# Mutating a nanobody against a GIY-YIG domain-containing protein

The target, a bacterial GIY-YIG domain-containing protein: MSGEEGYYIYILSCSDGTLYTGSTNNLLARLEKHNQGEGARYTRGRRPVTLVYSEFAASKSDALKRERQIKKMTRAAKLALIK

The starting nanobody binder, numbered sequentially along its chain: QVQLQESGGGLVQAGGSLRLSCAVSGIIFSKAIMYWYRQAPGKQRELVAIINGGGNQMYADSAKGRFTISRDNTKNTVYLQMDNLKPEDTAVYYCNAVYGLPQYWGQGTQVTVSS

Predicted structure:
């Protein structure tokens, strides 16, 4: 079944200690792509990356909106969200 | 101190089933993202399944339809039910918890599937 299980907004902890935010409809596959160096330019040089936060959204639109909100947060705010 | 202790591994015939458990102490378990990884001899460790604090389950393609991750927050335990096992599922299976930023790892449990 190709059924939409919705979308995930996620935060990765990178090897240099920085945080990367993204969204996807297949979180496990996306995490694998990041660690293979095929995920994003930012994470390619900062592997391995670890999933430290995820949150479900019922639609792509909600996920993209939430991703933008999280990307604007300070590191301290992201850490509070992760906790 | 944080402890993760896997159990339930062993030798099983192809087509059989095993249920892995990972008991967790030292964190607020309901807030942790729980993972199962596996590592076969000569291969890189690969992610098998994830269950987040809200109970959302995510699977690698190799596990879909055969494996089920679940959690029992009253027992601070995550499970991996493995059905229709194949020889290529032979590996050491590791439980991993992410709680805040730190990661915590169990010692692993061996699963061997004979043909």
């Amino acid at each position: 079944m190709s059924g939409e299980e919705g979308y995930y907004i996620y935060i990765l902890s990178c090897s240099d200690g920085t945080l990367y935010t993204g969204s996807t409809n297949n979180l496990l596959a996306r995490l694998e792509k990041h660690n293979q160096g095929e995920g994003a330019r930012y994470t390619r040089g900062r592997r391995p990356v670890t999933l430290v936060y995820s949150e479900f959204a019922a639609s792509k639109s909600d996920a993209l909106k939430r991703e933008r909100q999280i990307k604007k947060m300070t590191r301290a705010a992201k850490l509070a969200l992760i906790k | 101190q944080v402890q993760l202790q896997e159990s339930g591994g062993g030798l099983v015939q192809a087509g059989g089933s095993l249920r892995l458990s990972c008991a967790v102490s030292g964190i607020i378990f309901s807030k942790a993202i729980m993972y199962w990884y596996r590592q076969a001899p000569g291969k890189q460790r690969e992610l098998v399944a994830i269950i987040n604090g809200g109970g959302n389950q995510m699977y690698a393609d190799s596990a879909k339809g055969r494996f089920t991750i679940s959690r029992d927050n009253t027992k601070n335990t995550v499970y991996l039910q493995m059905d229709n096992l194949k020889p290529e599922d032979t590996a050491v299976y590791y439980c991993n918890a992410v709680y805040g930023l730190p990661q915590y790892w169990g010692q692993g449990t061996q699963v061997t599937v004979s043909s």

All structures and binding effects described here were computed, and none was measured.

## N to G at position 56 and Y to Q at position 59

Both mutations fell in the binder's CDR2, where N56 rested against the target's Y8 and Y59 grazed the target's L28. The mutant was a poorer predicted binder than the starting sequence, which remained the parent. It could not be placed on the target with confidence. Glycine has no side chain to offer Y8 and can loosen a loop, but either mutation could have been responsible.

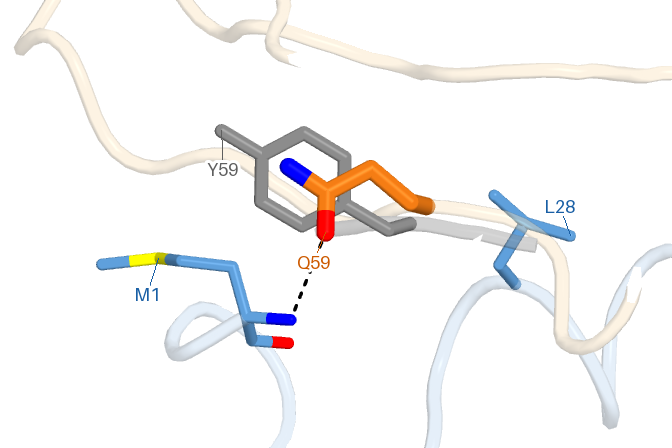
Y to Q at position 59 is shown with the target's M1 and L28, with the old side chain gray, the new one orange and target residues blue. These views use one predicted model apiece and draw its polar contacts as dashes; only those that persist from model to model count as bonds in the text.

## G to V at position 100

G100, in the binder's CDR3, made only faint contact with the target's V52 and I82. With valine there, predicted binding was about the same, and the parent sequence was kept. V100 did settle against the target's I82 and K83, so extra contact at the end of the target chain was not enough to bring a gain.

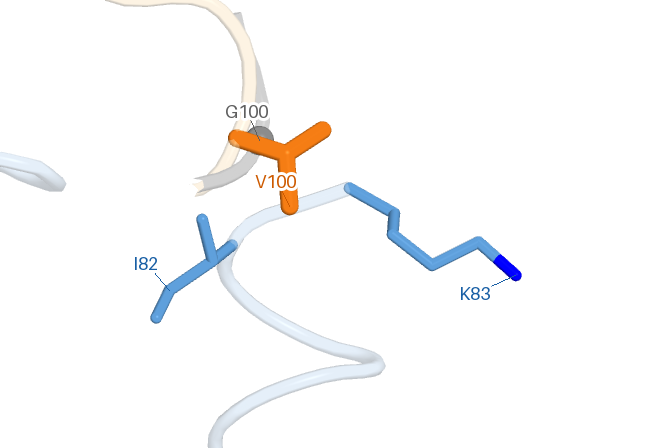
G to V at position 100 is shown with the target's I82 and K83.

## N to D at position 52 and P to N at position 102

The binder's N52, in CDR2, formed a hydrogen bond with S54 on a target strand, while P102 in CDR3 had no lasting contact. This mutant was far more likely to bind, by the model, and became the parent sequence.

D52 kept the bond to S54, and N102 stayed clear of the target. Elsewhere, the binder's V98 gained contact with the target's T50, and its Y35 no longer nestled against the target's L51. A carboxylate may accept a hydrogen bond from serine more strongly than an amide does, and losing proline may have let CDR3 relax. The two effects were not separated.

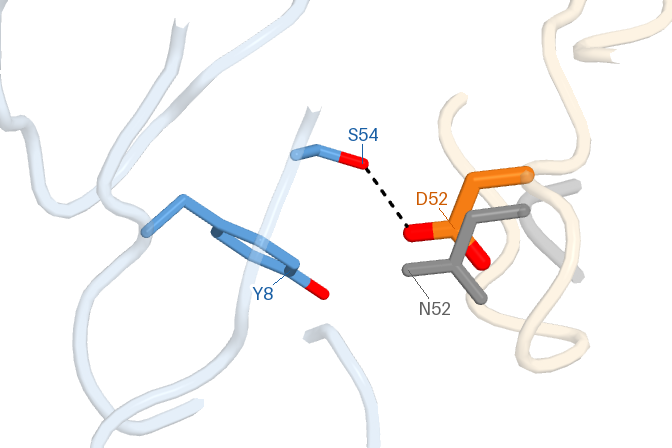
N to D at position 52 is shown with the target's Y8 and S54.

## I to F at position 33 and N to D at position 56

I33, in the binder's CDR1, lay across the target's strand residues L51, V52 and Y53, and N56 lay against the target's Y8. The pair made a far poorer predicted binder and was dropped. No reliable pose emerged. A phenyl ring might crowd the strand, but the new charge at position 56 could also account for the loss.

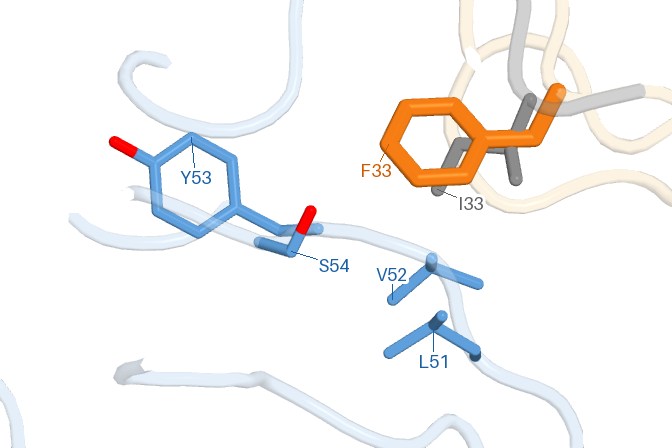
I to F at position 33 is shown with the target's L51, V52, Y53 and S54.

## K to R at position 31

The binder's K31, in CDR1, just reached the target's K83. Arginine left the predicted chance of binding essentially unchanged, so the parent sequence stood. R31 made the same glancing contact, as might be expected when one long, positive side chain replaces another at the rim of an interface.

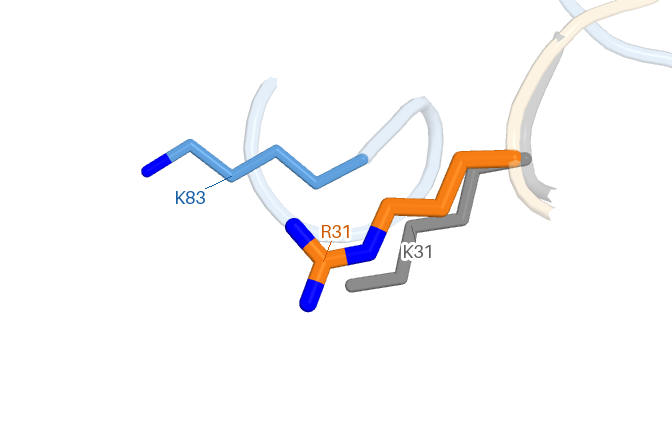
K to R at position 31 is shown with the target's K83.

## L to I at position 101

L101, in the binder's CDR3, sat between the target's V52, on a strand, and L79, on a helix. The isoleucine mutant was less likely to bind, by the model, and was set aside. I101 only brushed the target's S13, V52, R75, L79 and I82. Isoleucine has the same atoms as leucine but branches closer to the backbone, which probably kept it from fitting this hydrophobic spot as snugly.

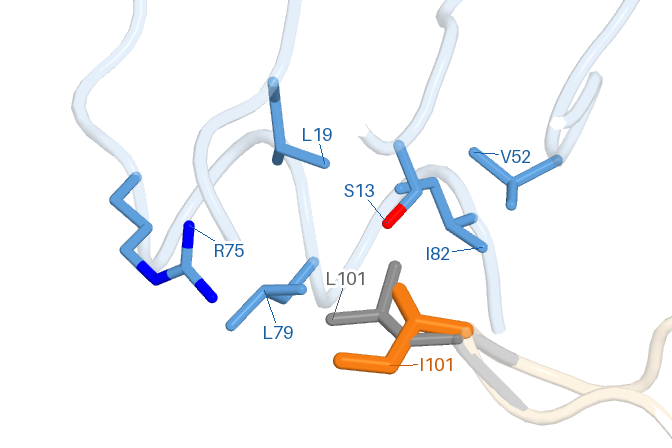
L to I at position 101 is shown with the target's S13, L19, V52, R75, L79 and I82.

## K to H at position 31 and V to M at position 98

The binder's K31 skimmed the target's K83, whereas V98 in CDR3 pressed against the target's T50 and V52. The result was a much poorer predicted binder, and neither mutation was kept. Its position on the target was uncertain. Since V98 was the more closely engaged residue, the longer methionine is the likelier cause, though histidine cannot be ruled out.

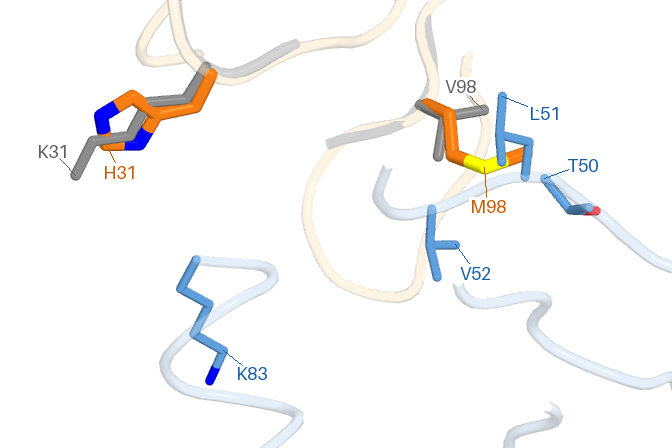
V to M at position 98 and K to H at position 31 are overlaid on the parent's pose, with the target's T50, L51, V52 and K83.

## N to D at position 56

Here the binder's N56, which leaned on the target's Y8, was mutated alone. By the model, binding became far less likely, and the parent sequence kept its asparagine.

D56 still met Y8, but the binder's M58 lost its contact with the target's L28. The two side chains are nearly the same shape, so the likely problem was holding a negative charge against an aromatic ring, partly shielded from water. This mutation could also explain the earlier loss alongside F33, leaving phenylalanine's own effect unknown.

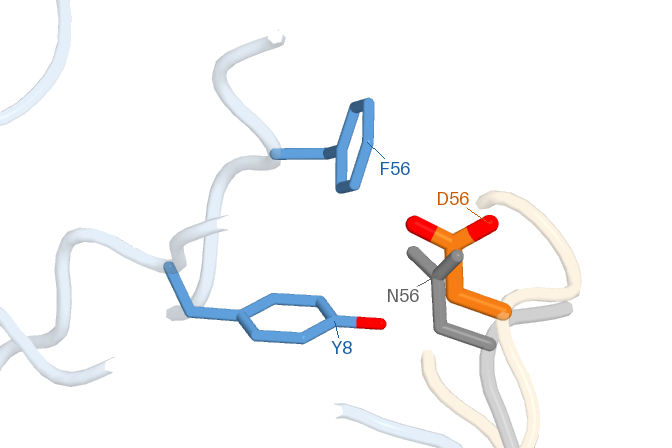
N to D at position 56 is shown with the target's Y8 and F56.

## K to R at position 31 and V to F at position 98

This mutant again altered the binder's K31, at the edge by the target's K83, and V98, seated on the target's T50 and V52. It was a far poorer predicted binder and was discarded. The model found no convincing pose. R31 alone had made little difference, which points to F98. Together with the methionine mutant, this suggests there is little room for a larger side chain at position 98.

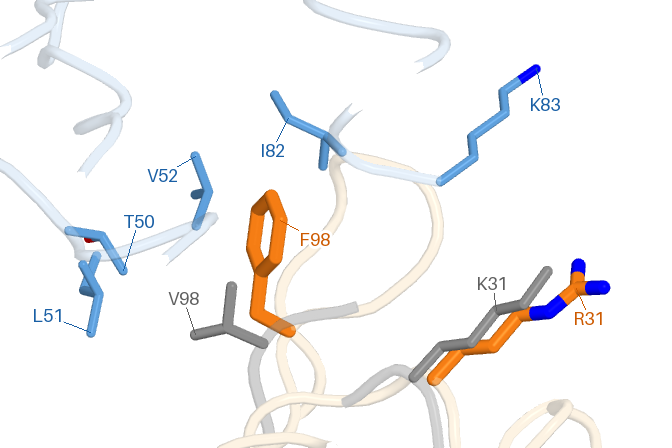
V to F at position 98 and K to R at position 31 are shown with the target's T50, L51, V52, I82 and K83.

## D to V at position 52 and Y to M at position 59

The binder's D52 was hydrogen-bonded to the target's S54, and Y59 lightly touched the target's L28. Replacing both made binding much less likely, by the model, so the parent sequence was retained. V52 of the binder only grazed S54, while M59 kept the faint contact with L28. Valine's side chain cannot form a hydrogen bond, making that lost bond the most plausible explanation.

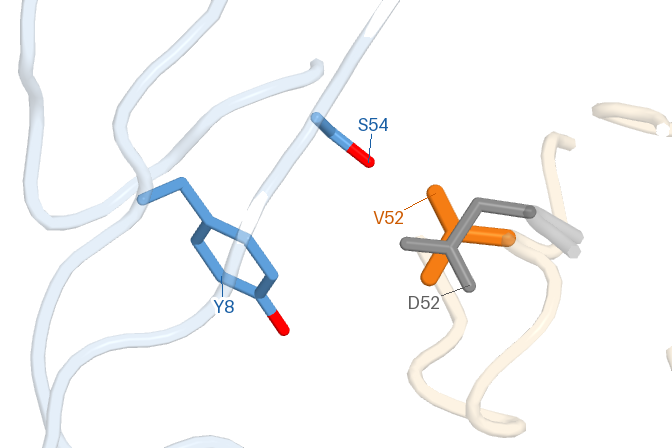
D to V at position 52 is shown with the target's Y8 and S54.

## G to D at position 55 and Q to E at position 57

Neither G55 nor Q57, both in the binder's CDR2, had a consistent contact with the target. The mutant was a better predicted binder, and both mutations passed into the parent sequence.

D55 remained free of the target, E57 brushed the target's Y8, and the binder's M58 gained contact with Y8 too. These small changes do not clearly explain the gain or show which mutation mattered. Acidic residues were accepted on both sides of position 56, so the penalty for D56 appears to have been local.

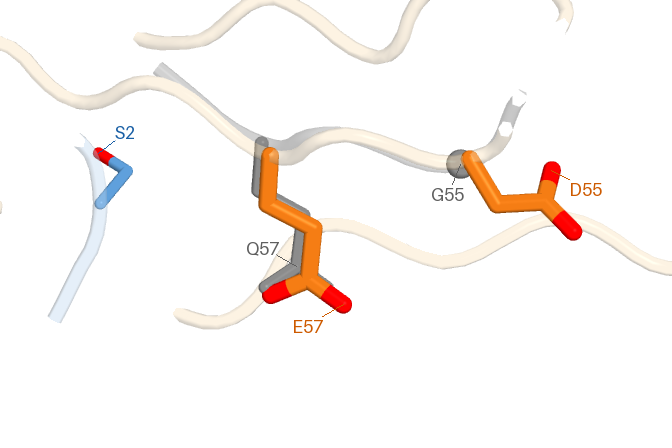
Q to E at position 57 and G to D at position 55 are shown with the target's S2.

## G to R at position 53

G53, in the binder's CDR2, made no stable contact with the target. Arginine made the nanobody more likely to bind, by the model, and this mutant became the parent sequence.

R53 formed hydrogen bonds to the backbone of the target's L81, I82 and K83, and the binder's L101 gained contact with I82. The target's last helix ends here, and helix ends of this kind expose carbonyl oxygens. Arginine's reach and positive, hydrogen-donating tip probably suit them well.

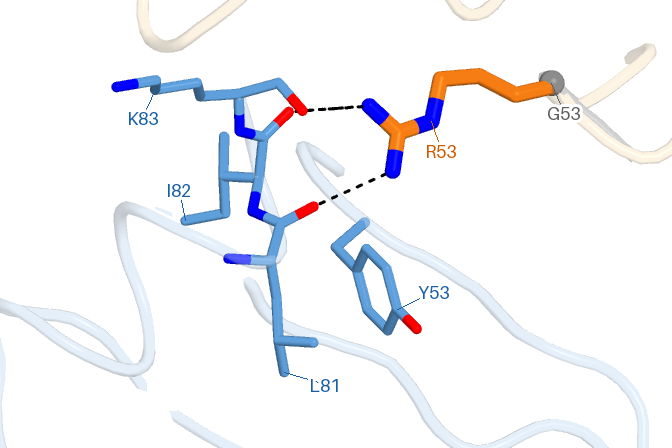
G to R at position 53 is shown with the target's Y53, L81, I82 and K83.

## N to W at position 56 and E to Y at position 57

The binder's N56 lay against the target's Y8, which E57 touched only lightly. With two aromatic residues in their place, the mutant was a far poorer predicted binder and was not carried forward.

W56 contacted the target's Y8 and F56, and Y57 skimmed its M1 and G3. The binder's M58 and K64 both met the target's E4, with K64 forming a salt bridge. These added contacts do not explain the loss. The bulky rings may have strained CDR2, or losing E57 may have mattered.

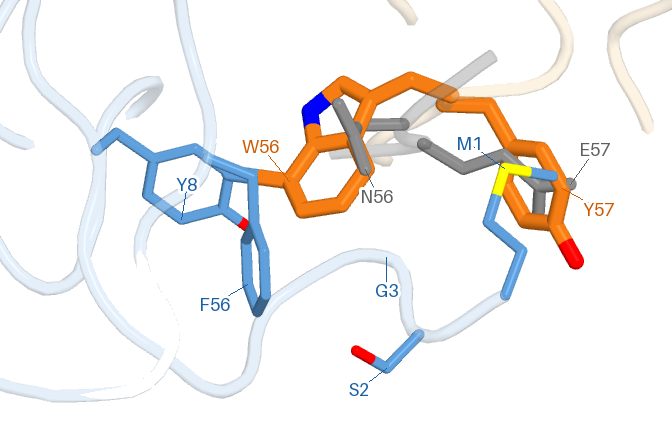
N to W at position 56 and E to Y at position 57 are shown with the target's M1, S2, G3, Y8 and F56.

## K to R at position 31 and Y to M at position 59

The binder's K31 and Y59 had marginal contacts with the target's K83 and L28, respectively. The mutant was about as likely to bind as the parent sequence, by the model, and did not replace it. Both light contacts persisted. M59 thus seemed well tolerated, strengthening the case that valine at position 52 had caused the earlier loss.

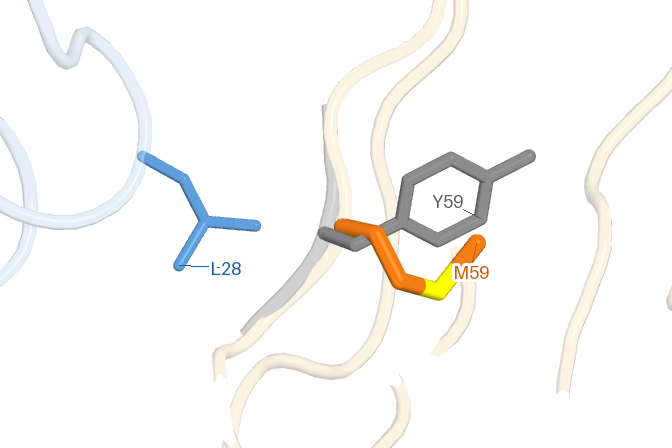
Y to M at position 59 is shown with the target's L28.

## Y to V at position 35 and Y to M at position 59

In this parent, Y35 in the binder's CDR1 lay against the target's L51 and hydrogen-bonded to its backbone, while Y59 grazed the target's L28. The pair gave a better predicted binder, which became the parent sequence.

V35 had no persistent target contact, and M59 still grazed L28. Because M59 had made little difference alongside R31, V35 is the likelier source of the gain, although it was never tried alone. The contacts do not explain why giving up a hydrogen bond would help.

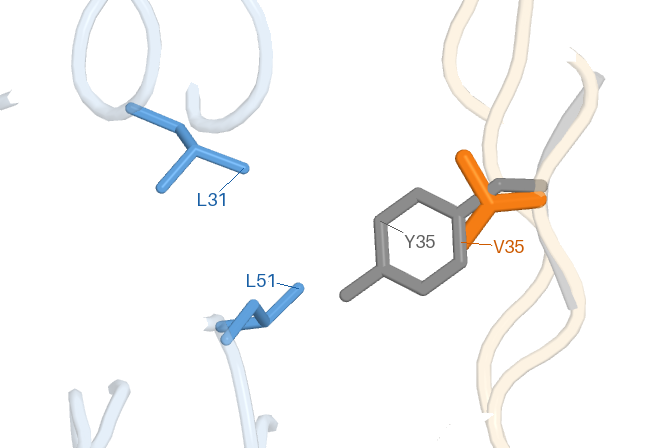
Y to V at position 35 is shown with the target's L31 and L51.

## D to N at position 52 and R to G at position 53

These mutations restored two of the binder's starting residues, replacing D52, bonded to the target's S54, and R53, bonded to the backbone of the target's L81, I82 and K83. The mutant was far less likely to bind, by the model, and was dropped. N52 kept the bond to S54, but G53 lost hold of the helix end. That fits the earlier gain from arginine alone, and losing the charge at position 52 may have added to the cost.

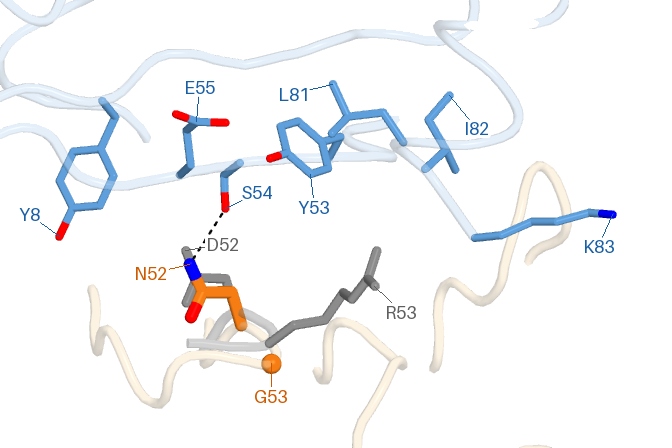
R to G at position 53 and D to N at position 52 are shown with the target's Y8, Y53, S54, E55, L81, I82 and K83.

## The final sequence

The best design carried V35, D52, R53, D55, E57, M59 and N102. It was a far better predicted binder than the starting nanobody, and its interface was modelled with confidence.

Final nanobody: QVQLQESGGGLVQAGGSLRLSCAVSGIIFSKAIMVWYRQAPGKQRELVAIIDRGDNEMMADSAKGRFTISRDNTKNTVYLQMDNLKPEDTAVYYCNAVYGLNQYWGQGTQVTVSS

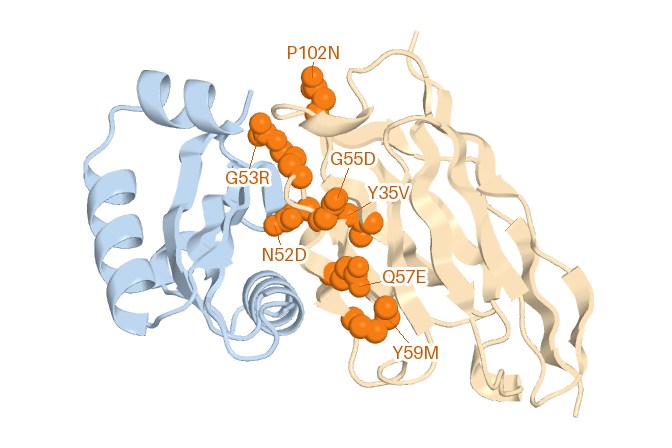
The whole final complex is shown with the target pale blue, the binder pale orange and the side chains that differ from the start as orange spheres.

## What this target wants from a binder

The predictions favor hydrophobic side chains of modest size along the target's strand from T50 to Y53. The binder's I33 covered L51 to Y53, V98 sat on T50 and V52, and L101 linked V52 to the helix residues L79 and I82. The binder's L47, I50 and M58 gathered around the target's L28, and its Q103 hydrogen-bonded to T50, though these four were never mutated.

In CDR2, the predictions favor a hydrogen-bond acceptor at position 52 for the target's S54, with aspartate in the best design. They also favor arginine at 53 for the backbone at the helix end, and neutral asparagine at 56 against the target's Y8. Binder positions 31, 59 and 100 tolerated some change, and position 35 did not need its tyrosine.

The predictions argue against aspartate at binder position 56 and isoleucine at 101. Less directly, since these came in pairs, they disfavor larger residues at 98, valine at 52, and aromatic rings at 56 and 57 together. Added contacts alone were a poor guide to predicted binding on this target.